# Antibody variants against an archaeal HicB antitoxin

The target is an archaeal HicB family antitoxin from a type II toxin-antitoxin system.

Target sequence: MRSFLVSIQKEDKFFVARCPELGVTSQGKTLEEAQTNIKEAIELYIESFGEDLPREISKPFWTTVEVAHA

Starting antibody Fv, numbered sequentially along each chain: VH: QVQLVQSGAEVKKPGSSVKVSCKASGYGFTFFILSWVRQAPGQGLEYLGYIFPDNGRTNYNDKFKGRVTITADKSTSTAYMELSSLRSEDTAVYYCARNGYDGDVRGLEVWGQGTMVTVSS VL: DVVMTQSPLSLPVTLGQPASISCRSSQSLLSSSGNTYLYWFQQRPGQSPRRLIYKVSNRASGVPDRFSGSGSGTDFTLKISRVEAEDVGVYYCMQAKRNPFTFGQGTKLEIK

Computed backbone of the complex, before any changes:
């Protein structure tokens, strides 16, 4: 089992899912569709190109930071 | 409205190359996998390969390895399929096709109108 | 490559009668993720193919409910409950479990 970082944002009337590590994107009309589609696209990518992937050393994560602004 | 519009018919000599374009509109070009399929006259469908337009990675049917090249231009939302060293058996209608929204990335929901490529001496 | 075998290759049908098309794959189309990657397409004369069924039994948007798909593993069926005149054309199954994706030979449906 390997994890990939995915961001999902609503763009116009669709949800756009992006996997920056693989350069794979997908979209759906709902959040759930976008999640399903990006997972399926990543699975196809790995089936086609998985031998070229570097080994996963640690799980990636997103975080947020707050900064003051005037 | 989602559309895939292909370039016009081509007549080619054996040994030459053909490059068919597929212009996408009405959707986010890089968000979908784009496939190429061909159909010889009176025959069935044959899968050529696909591209992930965002990263440019391709997978080709080994039957055509070395002769087929699929590319994508994100700035024009256009994919291309080039077939080299043409033979008479490459005479076919060439289609581009895109997957759907319905939780299925491997299907072919939206099809272009097809491009007839005729290879004759 | 996964070989897809359709039967029959020619299917004359009387209007209003049911039709059934068989598709058999040389390998199981069930993935480890639980999806079965079997698809049906219709190609009317002079037109581009049209997706009818995705992942065995899911009807594509705009496809009449007289079309249904079933099956599992290596054996799949497309059924038309009552054939109408606009159903004339060639029907293809496709597998998308393994690269390259492959199609059956096609089944030509005609009104007799």
């Amino acid at each position: 089992m390997r994890s990939f970082l995915v961001s999902i944002q609503k763009e116009d009337k669709f949800f756009v899912a992006r996997c920056p590590e693989l350069g794979v994107t997908s979209q759906g009309k709902t959040l759930e569709e976008a999640q399903t589609n990006i997972k399926e696209a990543i699975e196809l990518y790995i089936e086609s190109f998985g031998e070229d992937l570097p080994r996963e050393i640690s799980k990636p994560f997103w975080t947020t930071v707050e900064v003051a602004h005037a | 409205q989602v559309q895939l519009v292909q370039s016009g018919a081509e007549v080619k000599k054996p040994g030459s190359s053909v490059k068919v374009s597929c212009k996408a509109s009405g959707y986010g070009f890089t968000f979908f996998i784009l496939s190429w399929v061909r159909q010889a006259p009176g025959q069935g469908l044959e899968y050529l390969g696909y591209i992930f337009p965002d990263n440019g990675r391709t997978n080709y049917n080994d039957k055509f390895k070395g002769r087929v090249t699929i590319t994508a231009d994100k700035s024009t939302s256009t994919a291309y399929m080039e077939l080299s060293s043409l033979r008479s058996e490459d005479t076919a209608v060439y289609y581009c096709a895109r997957n759907g929204y319905d939780g299925d990335v491997r299907g072919l929901e939206v099809w272009g109108q097809g491009t007839m490529v005729t290879v004759s001496s | 490559d996964v070989v897809m075998t359709q039967s029959p290759l020619s299917l004359p049908v009387t209007l209003g009668q049911p039709a059934s098309i068989s598709c058999r794959s040389s390998q199981s189309l069930l993935s480890s993720s639980g999806n079965t990657y079997l698809y049906w397409f219709q190609q009317r004369p002079g037109q581009s193919p049209r997706r009818l069924i995705y992942k065995v039994s899911n009807r594509a948007s705009g496809v009449p409910d007289r079309f249904s798909g079933s099956g599992s593993g290596t054996d799949f069926t497309l059924k038309i409950s009552r054939v109408e005149a606009e159903d004339v054309g060639v029907y293809y199954c496709m597998q998308a479990k393994r690269n390259p994706f492959t199609f059956g030979q096609g089944t030509k449906l005609e009104i007799k």

Every structure and outcome here is a computed prediction, and none has been measured in an experiment.

## The CDR3 loops and the target's helical face

Round 1 makes heavy R106→H, and the variant comes out behind the starting design in the prediction. In CDR-H3, the arginine lies against target L44 and forms a salt bridge with target E47. Histidine is shorter and mostly uncharged, so it probably cannot do both jobs, although the variant's placement is too uncertain to show its contacts. The start remains the running best.

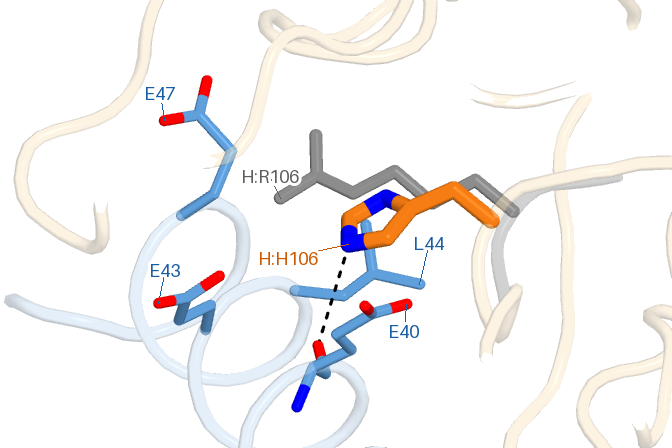
Heavy R106→H, with the old side chain in gray, the new one in orange, and target E40, E43, L44 and E47 in blue. Dashes in these pictures mark polar contacts in a single prediction; only those that persist from model to model count as bonds in the text.

Round 2 pairs heavy Y101→S with light K97→R, and predicted affinity is higher. The serine gives up the tyrosine's contacts with target F14, Q27 and K29 but keeps the backbone hydrogen bond to target N37. In CDR-L3, the lysine only grazes target E47, whereas the longer arginine forms a salt bridge with it. Elsewhere, heavy F52 loses contact with target L44. The new charge pair may outweigh the lost packing, but neither mutation is tested alone. Both are carried forward.

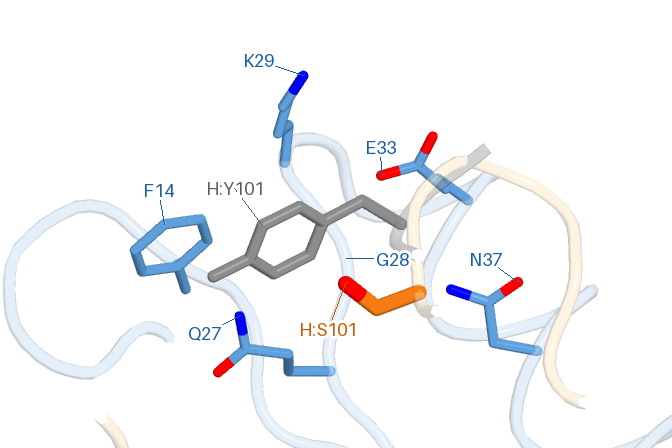
Heavy Y101→S beside target F14, Q27, K29 and N37.

Round 3 combines heavy I33→Y and heavy R106→V, giving what is expected to be a much weaker binder. Its position on the target is unreliable, so no new contacts can be read. Valine cannot replace the arginine's salt bridge to target E47, and tyrosine adds bulk in CDR-H1 where isoleucine just brushes target L44. Either could contribute, and both are dropped.

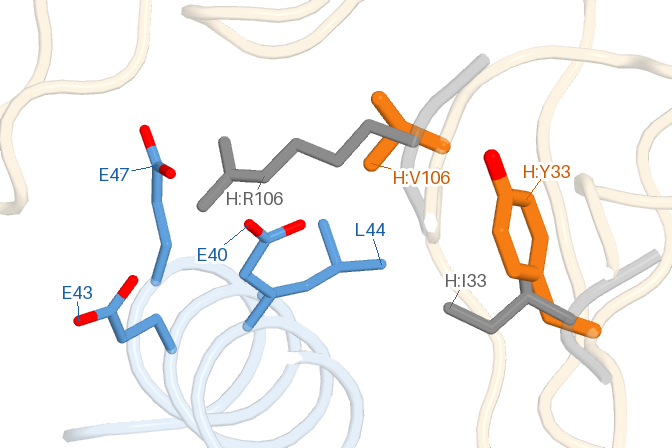
Heavy R106→V and I33→Y with target E40, E43, L44 and E47.

## The heavy loops across strand and helix

In round 4, heavy F52→L, the modelled interaction gets weaker. This CDR-H2 phenylalanine spans a hydrophobic patch, from target V24 on a strand to the helical Y45 and F49. Leucine keeps the aromatic partners but loses V24, suggesting that it is too small to span the patch. A new contact between heavy N59 and target F49 does not make up the difference, so phenylalanine stays.

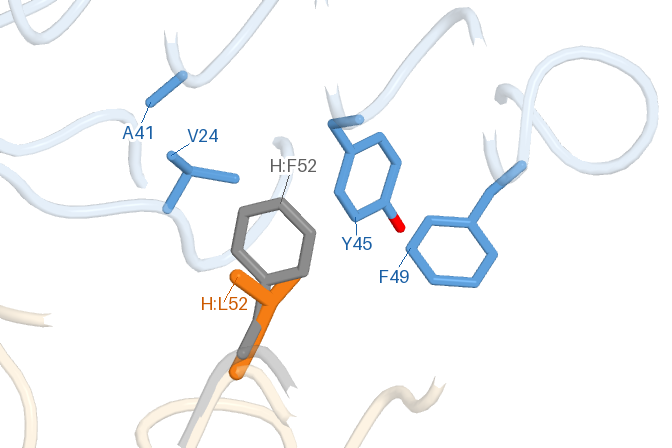
Heavy F52→L among target V24, A41, Y45 and F49.

Round 5 introduces heavy F31→H and heavy D54→H, and the design is predicted to bind more tightly. Heavy H31 preserves the phenylalanine's contacts with target strand residues V16 and T25, and also touches and hydrogen-bonds to target Q27. Heavy H54 trades the aspartate's hydrogen bond to target T25 for contact with target G23, while light Y37 gains a hydrogen bond to target E40. Polar rings plausibly suit this partly polar surface, though the credit cannot be divided. Both mutations join the running best.

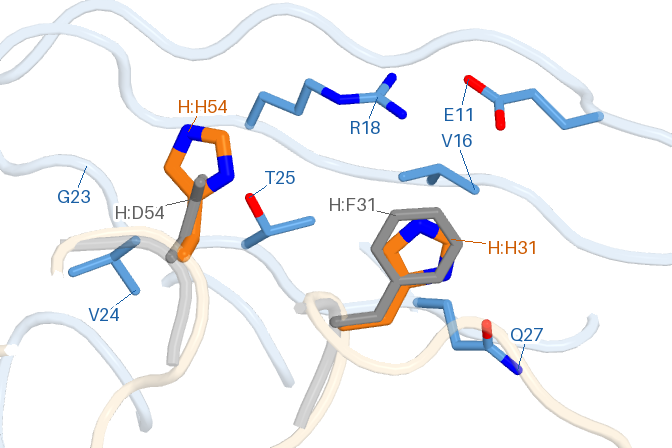
Heavy F31→H and D54→H near target V16, G23, T25 and Q27.

Round 6 tries heavy V105→P, and predicted affinity is far lower. The CDR-H3 valine rests against target N37, E40 and A41, but proline reaches only E40 and A41. The backbone hydrogen bonds from heavy S101 and G103 to target N37 disappear, as does the bond from light Y37 to target E40. Proline's constrained backbone probably distorts the loop, and valine is retained.

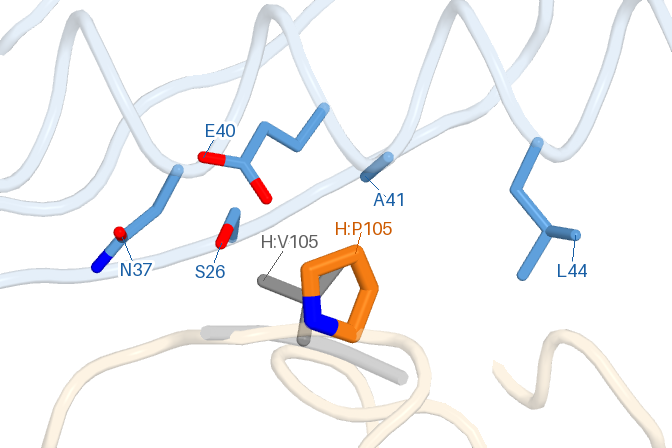
Heavy V105→P beside target N37, E40 and A41.

## CDR-H2 and the patch around target Y45 and F49

With heavy F52→V, round 7 comes out behind in the prediction. The running best now has its phenylalanine against target V24, L44, Y45 and F49, and valine keeps only Y45. Heavy Y50 also loses target L44, and heavy N55 loses target G23. New hydrogen bonds, from heavy N55 to target Y45 and from the heavy D104 backbone to target N37, apparently cannot compensate for an underfilled patch. The mutation is set aside.

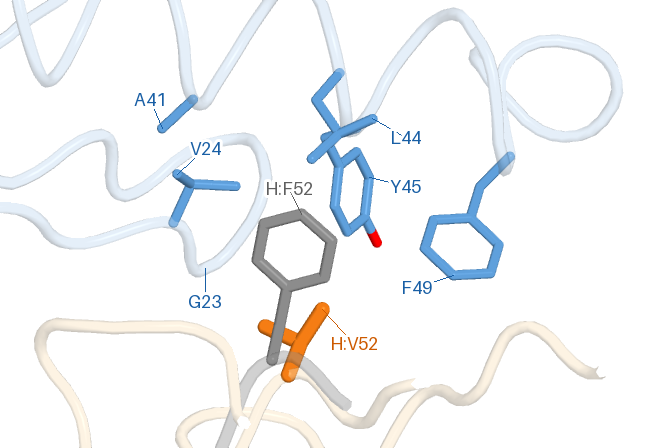
Heavy F52→V with target G23, V24, L44, Y45 and F49.

Round 8 makes heavy F32→G and heavy F52→M, a pair predicted to bind more weakly. Glycine gives up the ring's contact with target Q27 and forms a main-chain hydrogen bond with the backbone of target T25. Methionine holds target L44 and Y45 but misses V24 and F49. Heavy Y27, I33 and G100 gain contacts, while heavy S101 loses its bond to target N37 and heavy V105 slips off target N37 and E40. Changes this widespread cannot be assigned to one mutation, and neither is kept.

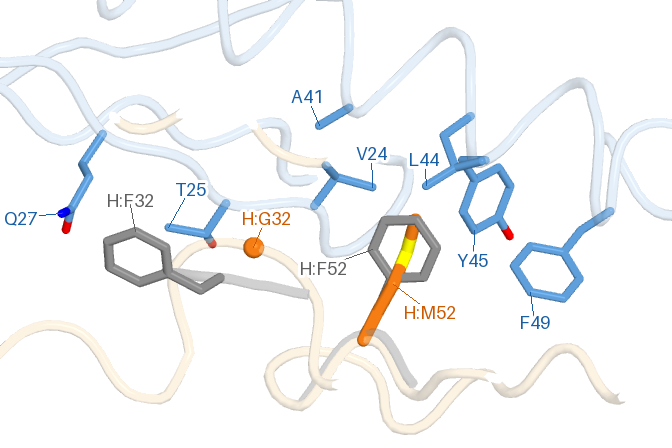
Heavy F52→M and F32→G near target V24, T25, Q27, L44, Y45 and F49.

Round 9, heavy F52→Y, leaves predicted affinity about the same. Tyrosine still spans target V24, Y45 and F49, and it hydrogen-bonds to the backbone of target A41 and Y45, though it loses L44. Heavy H54 gains a bond to target T25, and light Y37 loses its bond to target E40. Together with the other replacements, this suggests that the aromatic ring is what matters. The running best keeps phenylalanine.

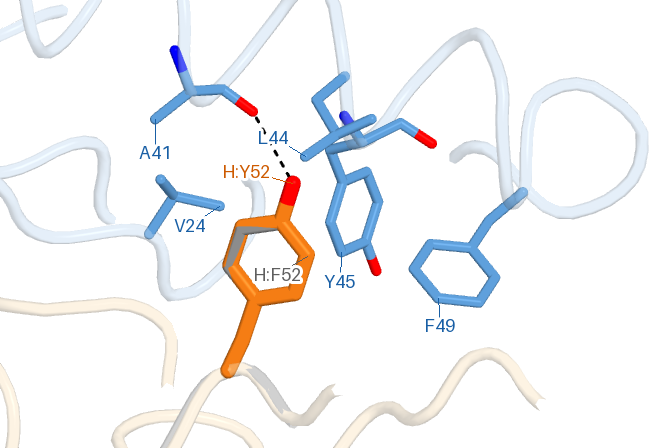
Heavy F52→Y among target V24, A41, L44, Y45 and F49.

In round 10, heavy T58→A, the modelled interaction gets stronger. Threonine and alanine both merely skim target F49, so their own contacts do not explain the result. Neighbouring heavy N59 now settles against target F49, while the bond between light Y37 and target E40 is lost. The benefit may be indirect, through a small adjustment of the loop. Alanine is carried forward.

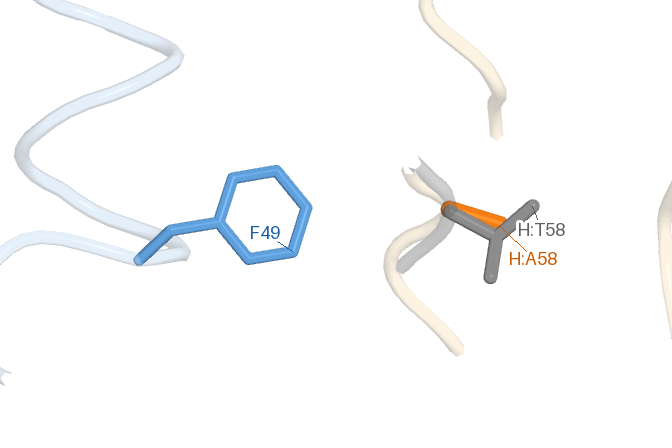
Heavy T58→A beside target F49.

Round 11 combines heavy F52→L with light R97→V and comes out far behind in the prediction. Leucine now touches only target Y45, and heavy N55 loses its bond to the backbone of target G23, although heavy D104 gains a backbone bond to target N37. Light R97 has only marginal contact with target E47 in the running best, as does its replacement. Removing a positive charge near that glutamate may add to the cost of leucine, but the background has also changed since round 4. Both mutations are dropped.

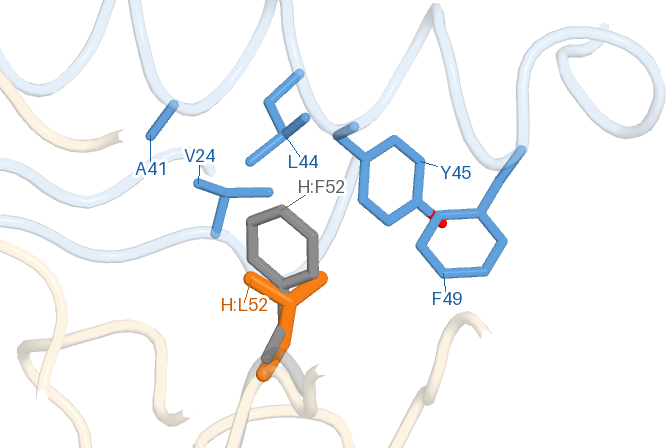
Heavy F52→L with target V24, A41, L44, Y45 and F49.

Round 12 makes heavy A58→S, and the modelled interaction is essentially unchanged. Serine, like alanine, sits at the fringe of target F49, and its hydroxyl finds no partner on the target. Alanine stays.

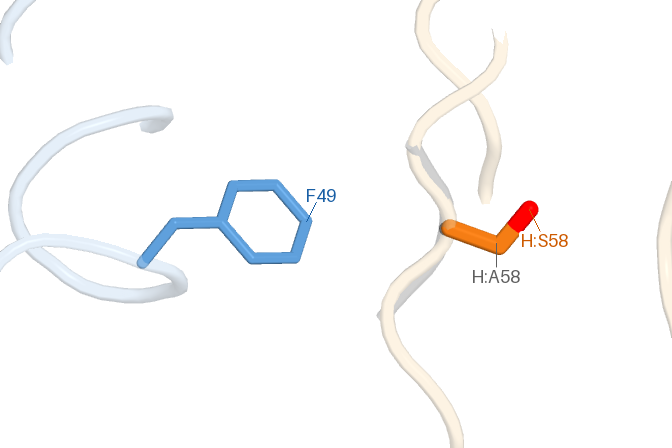
Heavy A58→S beside target F49.

## CDR-L3 and target S48

Light N99→F, in round 13, comes out level with the running best in the prediction. The asparagine hydrogen-bonds to target S48, whereas phenylalanine makes no consistent contact, and light F101 loses touch with target L44. These losses appear to cost little, but the mutation is not adopted.

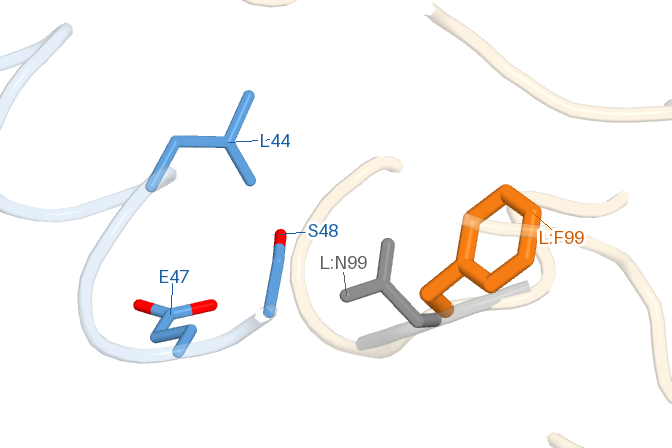
Light N99→F near target L44, E47 and S48.

Round 14 tries light N99→G, which is expected to bind about as well as the running best. Removing the side chain again removes the hydrogen bond to target S48. Since both a large ring and glycine are tolerated, that bond probably contributes little, as often happens when water can substitute. Asparagine remains.

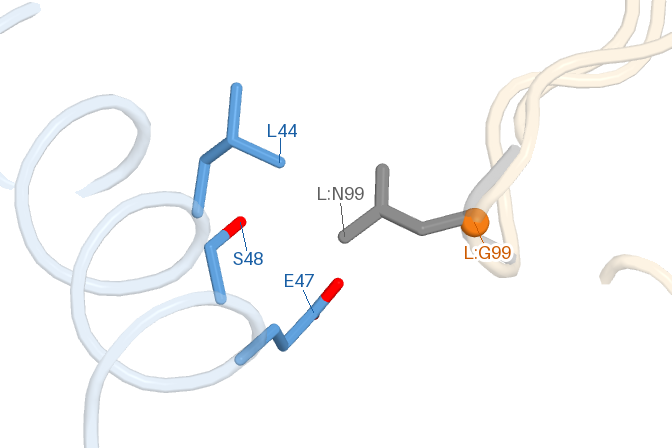
Light N99→G near target L44, E47 and S48.

## CDR-H1 and the other heavy loops

Round 15 pairs heavy F32→H with heavy V105→P, and predicted affinity is lower. Histidine maintains the contact with target Q27. Proline again loses target N37, and so does the backbone of heavy S101, while light S33 and Y37 gain hydrogen bonds to target E43 and E40, respectively. Round 6 makes proline the likelier cause, although the penalty is smaller here. Neither mutation is kept.

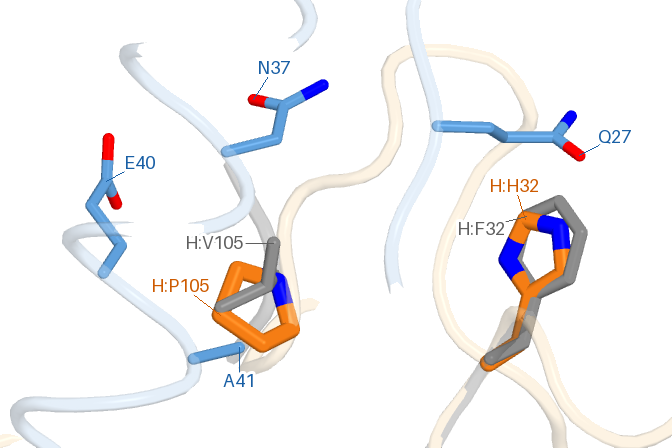
Heavy V105→P and F32→H with target Q27, N37, E40 and A41.

Round 16 introduces heavy H31→Y and heavy D104→H, and the result is expected to be a weaker binder. Tyrosine keeps target V16 and hydrogen-bonds to target E11 and R18, but gives up T25 and Q27. Heavy H104 removes a negative charge close to target E40 and only grazes that residue and target N37. Relieving repulsion should help, so the lost strand contacts may be responsible, but the effects are not separated. The running best is unchanged.

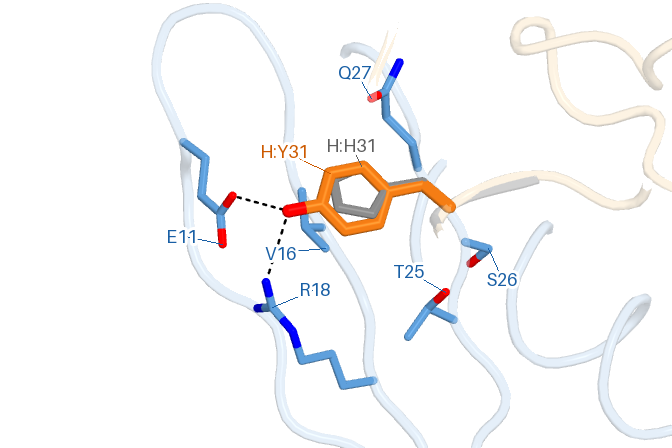
Heavy H31→Y beside target E11, V16, R18, T25 and Q27.

With heavy I33→Y and heavy Y50→W in round 17, the modelled interaction gets much weaker. Where isoleucine hardly reaches target L44, tyrosine presses against target A41 and L44 and bonds to the backbone of A41 and Y45. Tryptophan covers target L44, S48 and F49 but lacks heavy Y50's hydrogen bond to S48. Meanwhile, heavy F52 leaves target Y45 and F49 and picks up T25, and heavy H31 shifts from target T25 to S26. The added bulk seems to displace established contacts, and both mutations are discarded.

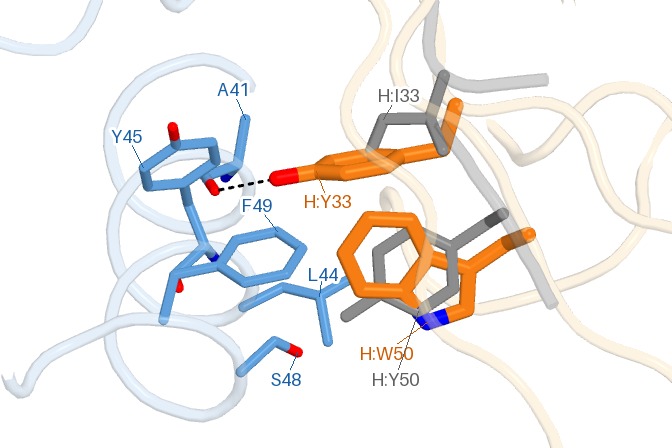
Heavy Y50→W and I33→Y among target A41, L44, Y45, S48 and F49.

Round 18 makes heavy F32→Q and heavy R57→I, and the variant is predicted to bind more weakly. Glutamine still lies against target Q27. Isoleucine retains contact with target Y45 and F49 but cannot supply the arginine's hydrogen bond to Y45 or its salt bridge to target D52. Those polar losses are the likelier explanation, though neither mutation is tried alone. Neither is carried forward.

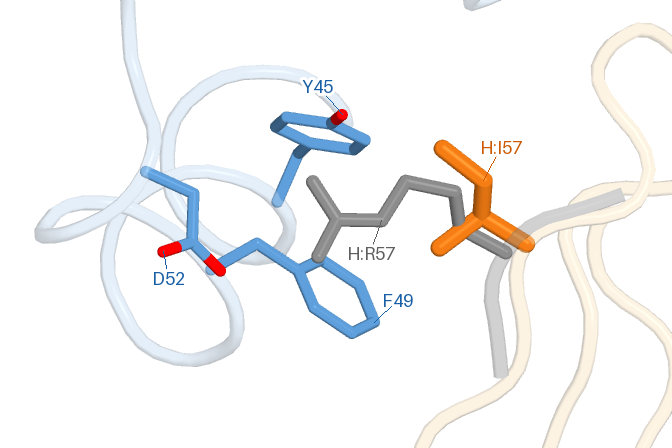
Heavy R57→I beside target Y45, F49 and D52.

## The whole interface

The overall best is the design from round 10, carrying heavy F31→H, D54→H, T58→A and Y101→S, together with light K97→R. It is predicted to bind much more tightly than the start, and its interface is modelled with confidence.

Final sequence: VH: QVQLVQSGAEVKKPGSSVKVSCKASGYGFTHFILSWVRQAPGQGLEYLGYIFPHNGRANYNDKFKGRVTITADKSTSTAYMELSSLRSEDTAVYYCARNGSDGDVRGLEVWGQGTMVTVSS VL: DVVMTQSPLSLPVTLGQPASISCRSSQSLLSSSGNTYLYWFQQRPGQSPRRLIYKVSNRASGVPDRFSGSGSGTDFTLKISRVEAEDVGVYYCMQARRNPFTFGQGTKLEIK

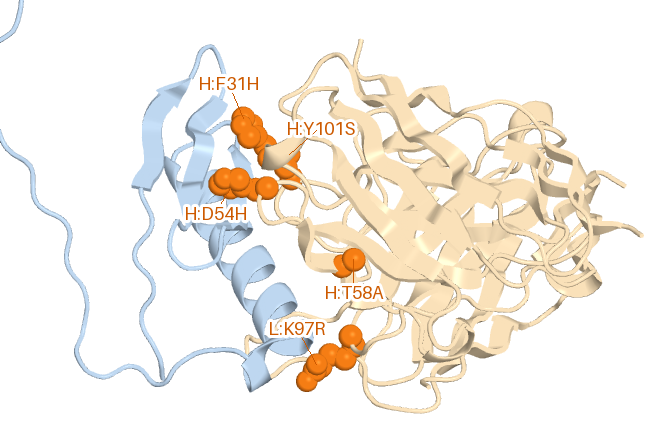
The final complex, with the target in pale blue, the binder in pale orange, and side chains that differ from the start as orange spheres.

The predictions favor an aromatic ring at heavy 52, either phenylalanine or tyrosine, to bridge target V24, Y45 and F49. They favor valine over proline at heavy 105, in a CDR-H3 whose backbone can hydrogen-bond to target N37. Arginine is preferred at heavy 106, and probably at heavy 57, where it combines packing with salt bridges to target E47 and D52, respectively.

Histidines at heavy 31 and 54 appear to suit the target's strands, and serine at heavy 101 is favored alongside arginine at light 97, though each gain is seen only as a pair. Heavy 58 does best with a small residue, alanine or serine, while light 99 tolerates very different sizes.

The predictions argue against aliphatic replacements at heavy 52, proline at heavy 105, removing the salt-bridging heavy-chain arginines, and enlarging heavy 33 and 50 together. They favor keeping the hydrophobic patch filled and the nearby acidic residues paired over adding contacts that disturb this arrangement.